Side-chain replacements in a nanobody designed against glyoxalase

The target is glyoxalase, represented by this sequence: MTQKIRSLRPFIGAKDYAVSRSFYRAFGFTEIVLSSAMSLFTLGGVSFYLQDAYVADWVDNTMLFLEVEDVEQYWQELTALDLPGRFSGVKLVPIREEVWGREGFVHDPAGVLWHIGEFNQG

The starting binder is this nanobody, numbered sequentially along the chain: EVQLVESGGGLVQPGRSLTLSCAASGFTGIIKVVGWYRQAPGKQRELVAAIAGEEIFYADSVKGRFTISRDNAKNSIYLQMNSLRPEDTALYYCAAEAEGTTADEYYWGQGTQVTVSS

Folding the sequences together gives this model.
């Protein structure tokens, strides 16, 4: 392969596009509006597209892993935002221990699952 | 008072270049995103290019031809437009998103016309 790869960006659907936009801004992403039906969200060099389209099978099988430097501190900051109290359908599942590291879970307003995790130091 | 003032538009022949400038003033919060949008007659406004922190994004239709840049010392945002095509004809708007007290606030300039025609 001789072509240079420029980026990899998942597409994330939304049940209520305005609500999902507000959620991801509150979650800490910076939004670049592309059109009335699509935005690019970016944070710390990672990006995804949010689209005004909902297909249940796609959303139910969409999972993302956000690797952070200190998951305990990240989780404290995240819980202070009170996302479940601000956005219907949003759930936070507290950090749990795994053989490979630690992670918590965030369910977005449409049901997209985010793993927030930190790997064990080797 | 927040103001965004565009300049540098005009009538040019296909294949030529233009530089758009946007002077920003009056911002009191952190500016999170700056960018250029355009609206052709009968079409919806579309993103041309944006800077969000360290990330730069270009619409596919302008990649390799247009370059966005920002001069923080002059509070100015630039769009260098090379190899202009008739389909680039549009009213070009400077836009900025800044932190507000309860929500992010969005600001738009009045626009500068770019017309690409033989």
């Amino acid at each position: 392969m001789t072509q240079k790869i420029r980026s990899l960006r998942p597409f994330i659907g939304a049940k209520d596009y305005a609500v999902s936009r507000s959620f991801y801004r509150a979650f800490g992403f910076t939004e670049i509006v592309l059109s009335s039906a699509m935005s690019l969200f970016t944070l710390g060099g990672v990006s995804f597209y949010l689209q005004d389209a909902y297909v249940a099978d796609w959303v139910d099988n969409t999972m993302l892993f956000l690797e952070v430097e200190d998951v305990e501190q990240y989780w404290q900051e995240l819980t202070a935002l009170d996302l479940p109290g601000r956005f219907s359908g949003v759930k936070l599942v507290p950090i749990r221990e795994e053989v490979w590291g630690r992670e918590g879970f965030v369910h977005d307003p449409a049901g997209v699952l985010w793993h927030i995790g930190e790997f064990n130091q080797g | 008072e927040v103001q965004l003032v565009e300049s540098g538009g005009g009538l040019v022949q296909p294949g030529r270049s233009l530089t758009l400038s946007c002077a920003a003033s009056g911002f009191t919060g952190i500016i999170k995103v700056v960018g250029w949008y355009r609206q052709a007659p009968g079409k919806q406004r579309e993103l041309v290019a944006a800077i969000a922190g360290e990330e730069i994004f270009y619409a596919d239709s302008v990649k390799g031809r247009f370059t966005i840049s920002r001069d923080n010392a002059k509070n100015s945002i630039y769009l260098q437009m090379n190899s202009l095509r008739p389909e680039d004809t549009a009213l070009y708007y400077c836009a900025a998103e800044a932190e507000g007290t309860t929500a992010d606030e969005y600001y738009w300039g009045q626009g500068t016309q770019v017309t690409v025609s033989s």

Every structure and outcome here reflects a computed view of the interface, not a laboratory measurement.

The first step makes the binder replacements p.Phe57Leu in CDR2 and p.Asp104Glu in CDR3. Relative to the starting design, they give a better predicted binder. Leu57 rests on target Leu34 and Leu40, as the phenylalanine does. Whereas Asp104 only grazes target Arg25, the longer Glu104 lies against it and hydrogen bonds to target Ser22. Elsewhere, binder Lys32 meets target Thr30, and binder Glu55 gains a salt bridge to target Arg9 and a hydrogen bond to target Ser47. Neither replacement can be credited alone, and both pass into the running best.

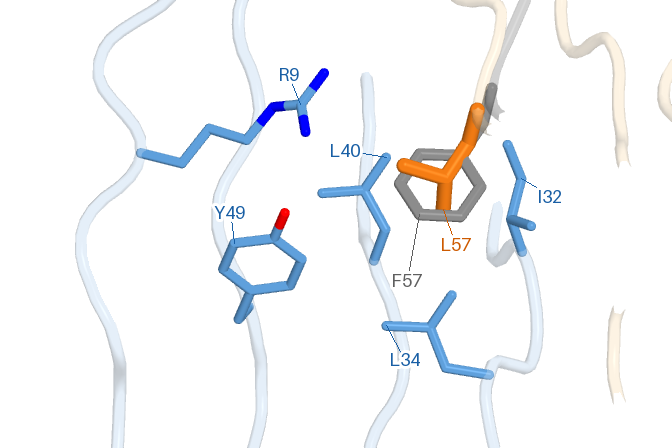
The site of p.Phe57Leu, with the old side chain in gray, the new one in orange, and target Arg9, Ile32, Leu34, Leu40 and Tyr49 in blue. Dashes in these pictures mark polar contacts in a single prediction; a bond that most other predictions lack is treated as absent in the text.

With p.Glu55Trp in place in CDR2, the binder is predicted to underperform the running best. Besides its polar bonds to target Arg9 and Ser47, Glu55 lies against target Leu40 and Thr42. The variant has no reliable placement on the target, but a bulky, neutral indole cannot keep the salt bridge, which plausibly explains the loss. Glu55 stays.

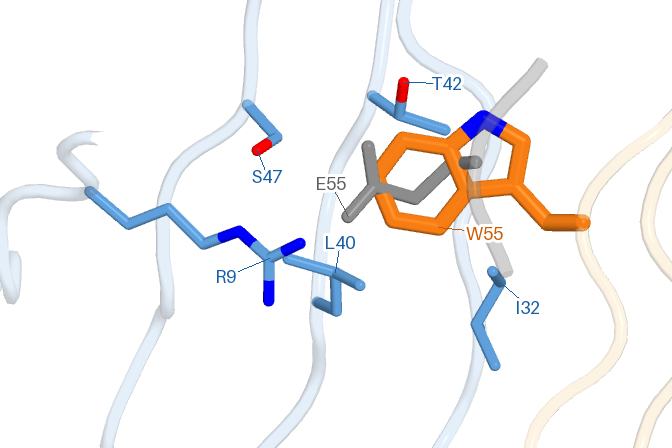
Binder p.Glu55Trp with target Arg9, Leu40, Thr42 and Ser47.

The combination of p.Glu55Asp, p.Leu57Asn and p.Tyr106Asp has a strongly unfavorable effect on predicted binding. It shortens the acid that reaches target Arg9 and puts an amide where leucine covers target Leu34 and Leu40. It also removes the CDR3 tyrosine, which hydrogen bonds to the backbone of target Glu31 and Val33 and leans on that valine. No dependable complex emerges to show which change matters most, and all are dropped.

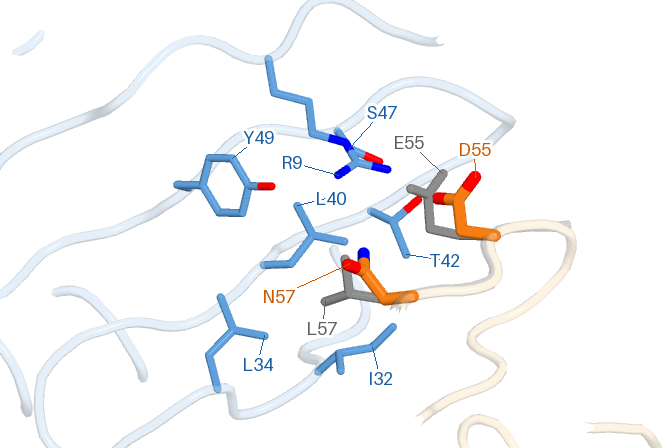
Binder p.Glu55Asp and p.Leu57Asn, laid onto the earlier design's pose, with target Arg9, Leu34, Leu40 and Ser47.

Relative to the running best, p.Ala50Met with p.Glu97Gln makes the nanobody a much poorer predicted binder. Ala50 in CDR2 sits against target Ile32, and Glu97 in CDR3 forms a salt bridge with Arg25 on a target helix. Methionine may crowd the isoleucine, while glutamine gives up the charge. The variant's placement is uncertain, so both explanations are inferences, and neither replacement is kept.

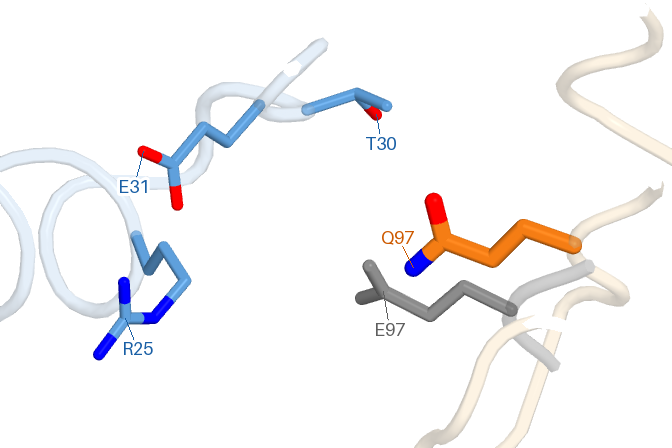
Binder p.Glu97Gln with target Arg25, Thr30 and Glu31.

With p.Ala52Phe in CDR2, the binder is expected to fall short of the running best. Ala52 also rests on target Ile32, and the variant yields no trustworthy binding geometry. Where a methyl group already reaches the target, there is probably too little room for an aromatic ring, however well its nonpolar character suits an isoleucine. The alanine is retained.

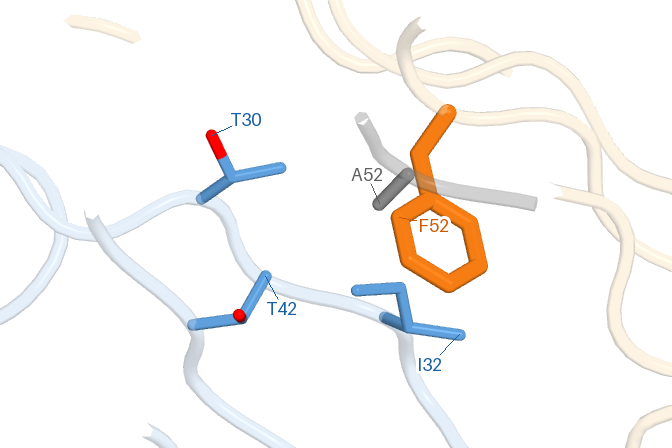
Binder p.Ala52Phe with target Thr30, Ile32 and Thr42.

In CDR1, the joint effect of p.Lys32Glu and p.Val33Tyr is highly unfavorable for modelled binding. Binder Lys32 lies against target Thr30, while binder Val33 just brushes target Thr30, Glu31 and Ile32. Reversing a charge near an acidic target residue could cause repulsion, and the tyrosine could be too large beside this strand. Without a reliable structure the two cannot be told apart, and the running best stands.

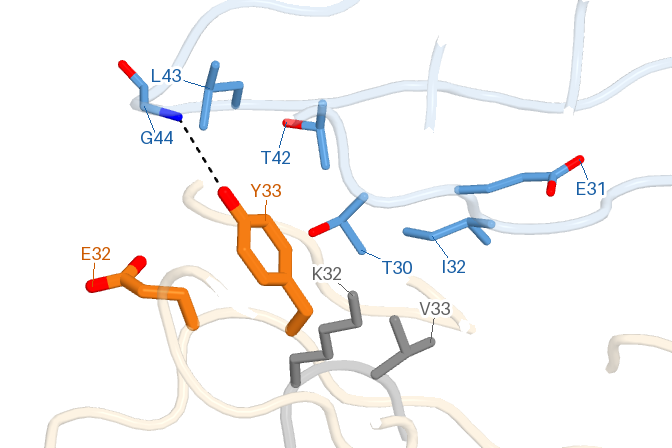
Binder p.Val33Tyr and p.Lys32Glu with target Thr30, Glu31, Ile32 and Thr42.

Compared with the running best, p.Ala103Val and p.Tyr106Leu in CDR3 give a poorer predicted binder. Val103 makes fuller contact with target Arg25 than the alanine does, but Leu106 finds no steady partner, and the tyrosine's hydrogen bonds to the backbone of target Glu31 and Val33 vanish. Binder Lys32, Glu55 and Glu104 also lose interactions with target Thr30, Ser47 and Arg25, respectively. Removing the tyrosine seems the likelier cause, and both replacements are discarded.

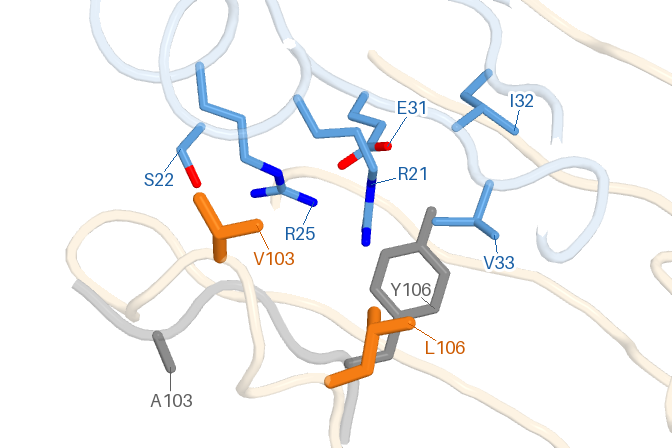
Binder p.Tyr106Leu and p.Ala103Val with target Arg25, Glu31 and Val33.

With p.Glu97Leu in place, the binder is predicted to outperform the running best by a wide margin. The salt bridge to target Arg25 gives way to glancing contact with target Arg25, Thr30 and Glu31, and the nanobody shifts. In its framework, Tyr37 settles against target Val33, Gln44 hydrogen bonds to target Ser36, and Leu47 forms a main-chain hydrogen bond with the backbone of target Leu34. In exchange, binder Lys32 and Ala50 ease away from target Thr30 and Ile32, and binder Glu55 loses its bridge to target Arg9.

The leucine's own contacts hardly explain so large a gain. Perhaps removing a carboxylate near target Glu31 lets the framework sit better along the strand. Leu97 is carried forward.

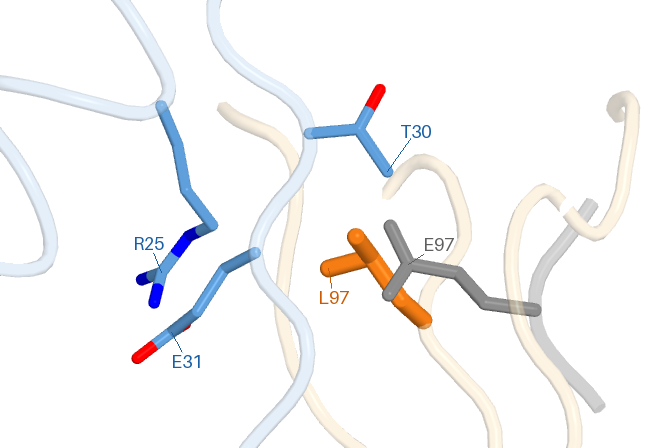
Binder p.Glu97Leu with target Arg25, Thr30 and Glu31.

Pairing p.Lys32Leu with p.Leu97Asn is very unfavorable for computed binding. Binder Lys32 now only skims target Thr30, and binder Leu97 is also lightly engaged, so the old contacts say little about why the variant lacks a settled placement. Burying a polar amide at binder position 97 without a partner is one possible cost. Neither replacement is adopted.

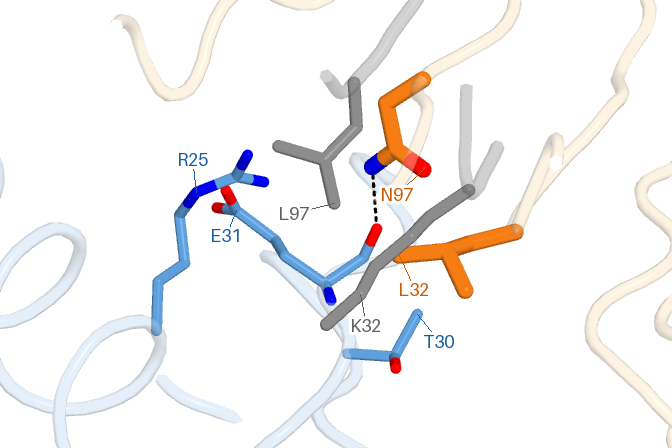
Binder p.Leu97Asn and p.Lys32Leu with target Arg25, Thr30 and Glu31.

Relative to the running best, p.Leu97Val, p.Ala103Val and p.Tyr106Arg make a far weaker predicted binder, with no dependable complex. Binder Ala103 scarcely reaches target Arg86, whereas binder Tyr106 both covers target Glu31 and Val33 and bonds to their backbone. A flexible, charged arginine is unlikely to reproduce that fit, although the valines may also contribute. The running best is unchanged.

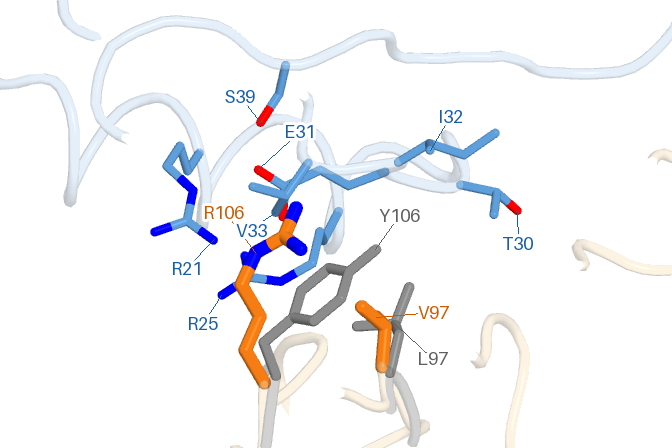
Binder p.Tyr106Arg and p.Leu97Val, laid onto the earlier design's pose, with target Arg21, Arg25, Glu31 and Val33.

Carrying p.Ala50Arg, p.Leu57Asn and p.Tyr106Arg, the binder is expected to fall far below the running best. Binder Ala50 and Leu57 both lightly touch target Ile32, a hydrocarbon side chain that offers little to a charged or polar neighbor. The tyrosine's hold on the target strand is again removed. Any of these changes could account for the variant's uncertain placement, and none is retained.

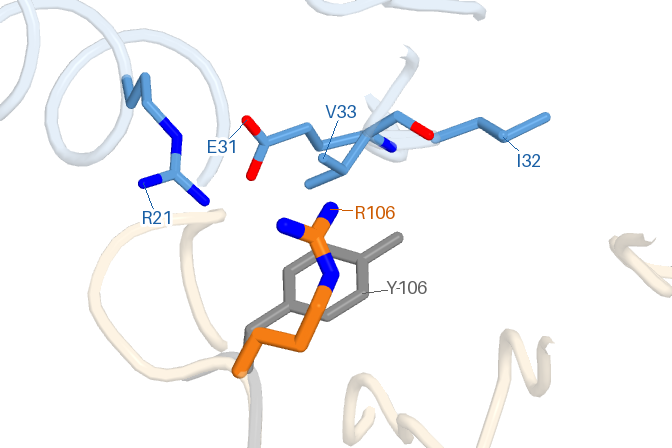
Binder p.Tyr106Arg, laid onto the earlier design's pose, with target Arg21, Glu31, Ile32 and Val33.

The predicted effect of p.Leu97Glu with p.Tyr106Asn is strongly unfavorable for binding. The first undoes the earlier leucine replacement. The second keeps a side chain capable of hydrogen bonding, but one probably too short to reach the backbone of target Glu31 and Val33. No reliable structure shows whether the old salt bridge to target Arg25 returns, and the binder keeps Leu97 and Tyr106.

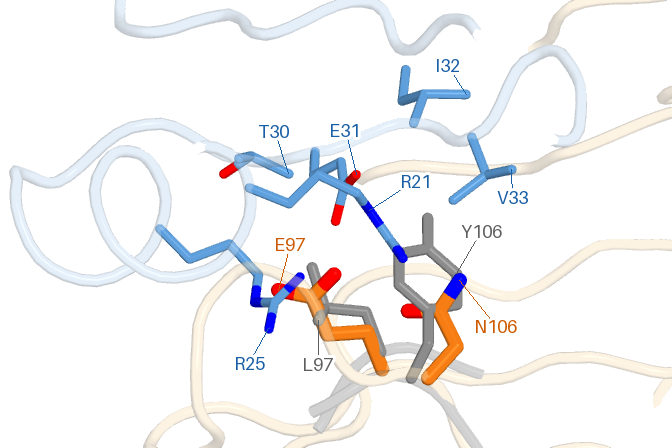
Binder p.Tyr106Asn and p.Leu97Glu with target Arg25, Thr30, Glu31 and Val33.

Relative to the running best, the CDR3 replacements p.Ala98Gly, p.Thr102Gly and p.Glu105Asp make a better predicted binder. None of the old residues contacts the target steadily, and neither do the new glycines, but Asp105 forms a salt bridge with target Arg25. Since the shorter acid is the one that pairs, orientation may matter more than reach, and the glycines may help the loop bend to suit. The step does not separate these effects, and all three join the running best.

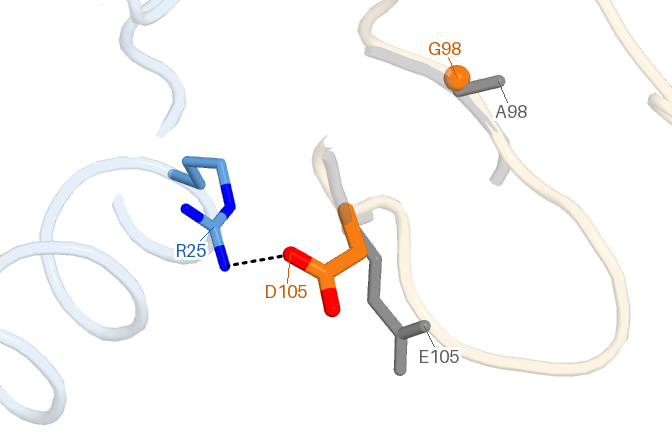
Binder p.Glu105Asp and p.Ala98Gly with target Arg25.

With p.Asp105Glu and p.Tyr106Ile in place, the binder is computed to underperform the running best by a large margin. Glu105 makes no steady contact, so the bridge to target Arg25 is gone despite the glycines. The nanobody adopts a different pose, with Ile106 against target Ile32 and Leu40 instead of Glu31 and Val33. This new nonpolar contact apparently cannot repay the lost polar bonds, and the pair is set aside.

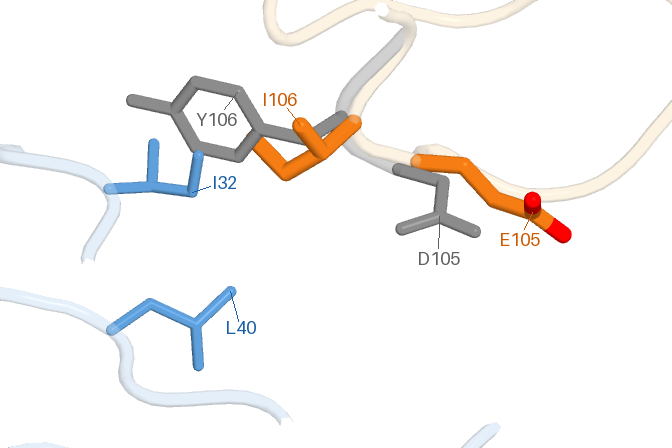
Binder p.Tyr106Ile and p.Asp105Glu with target Ile32 and Leu40, the old binder laid onto the new pose.

Together, p.Leu97Ile and p.Asp105Tyr have a very unfavorable effect on expected binding. Tyrosine cannot supply the charge that pairs with target Arg25, and isoleucine branches closer to the main chain at a position bordering target Arg25, Thr30 and Glu31. The lost salt bridge is the simpler explanation, but the variant cannot be placed with confidence. Both replacements are dropped.

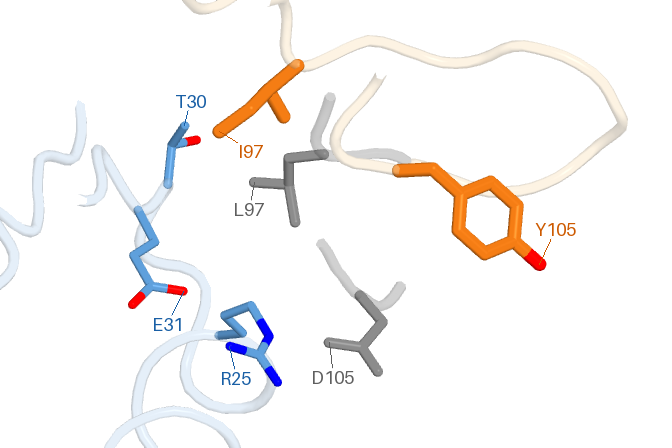
Binder p.Leu97Ile and p.Asp105Tyr with target Arg25, Thr30 and Glu31.

Against the running best, p.Leu57Phe, p.Leu97Phe and p.Tyr106Glu make a much poorer predicted binder. In a shifted pose, Phe57 presses on target Ile32 and Leu40, which the leucine only grazes, and Phe97 meets target Val33. Glu106 trades the tyrosine's backbone bonds for a salt bridge with target Arg21, but sits near the like charge of target Glu31.

The backbone of binder Gly100 and Thr101 gains hydrogen bonds to target Arg25 and Ser22, respectively, and Thr101 touches target Ala26. However, binder Asp105 loses its bridge to target Arg25, and binder Trp108 leaves target Val33. The new contacts seem not to offset the repulsion and these losses, so the running best stands.

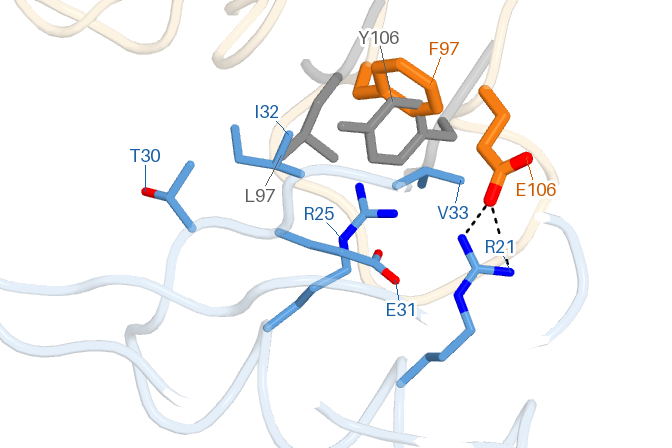
Binder p.Tyr106Glu and p.Leu97Phe with target Arg21, Arg25, Glu31 and Val33.

The best design overall carries p.Phe57Leu, p.Glu97Leu, p.Ala98Gly, p.Thr102Gly, p.Asp104Glu and p.Glu105Asp. It is predicted to bind far better than the start, through a confidently modelled interface.

Its sequence is: EVQLVESGGGLVQPGRSLTLSCAASGFTGIIKVVGWYRQAPGKQRELVAAIAGEEILYADSVKGRFTISRDNAKNSIYLQMNSLRPEDTALYYCAALGEGTGAEDYYWGQGTQVTVSS

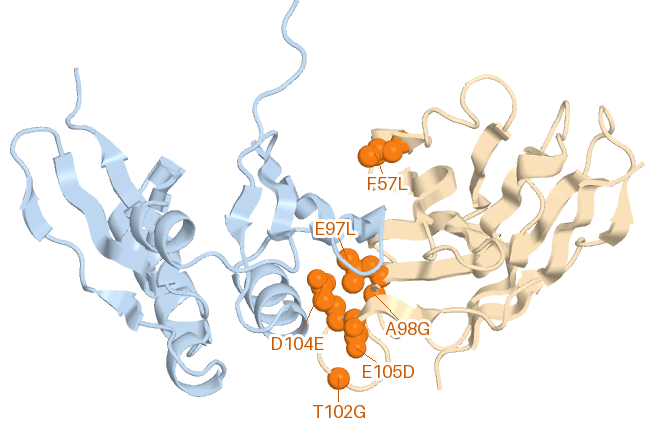
The whole final complex, with the target in pale blue, the binder in pale orange and the side chains that differ from the start as orange spheres.

The predictions favor a binder that lies along the target strand from Glu31 to Leu34, bonding to its backbone and covering its nonpolar side chains. Binder Tyr106 does both at target Glu31 and Val33, framework Tyr37 does both at target Val33, and framework Leu47 does both at target Leu34. Binder Trp108 adds cover for target Val33, while binder Val33 and Ala52 fit against target Ile32. Toward the helix, the predictions favor aspartate at binder position 105, in a loop with added glycines, to pair with target Arg25. At binder position 97 they strongly prefer leucine to glutamate, even at the price of salt bridges. Other residues there appear only alongside further replacements, so their individual merits remain open.

The predictions argue against phenylalanine at binder position 52 and tryptophan at 55, at least in the earlier pose, and more tentatively against bulky or polar additions beside target Ile32. They also favor leaving binder Tyr106 alone: although it is never replaced by itself, every variant lacking it is predicted to bind less well, whether the substitute is nonpolar, polar or charged.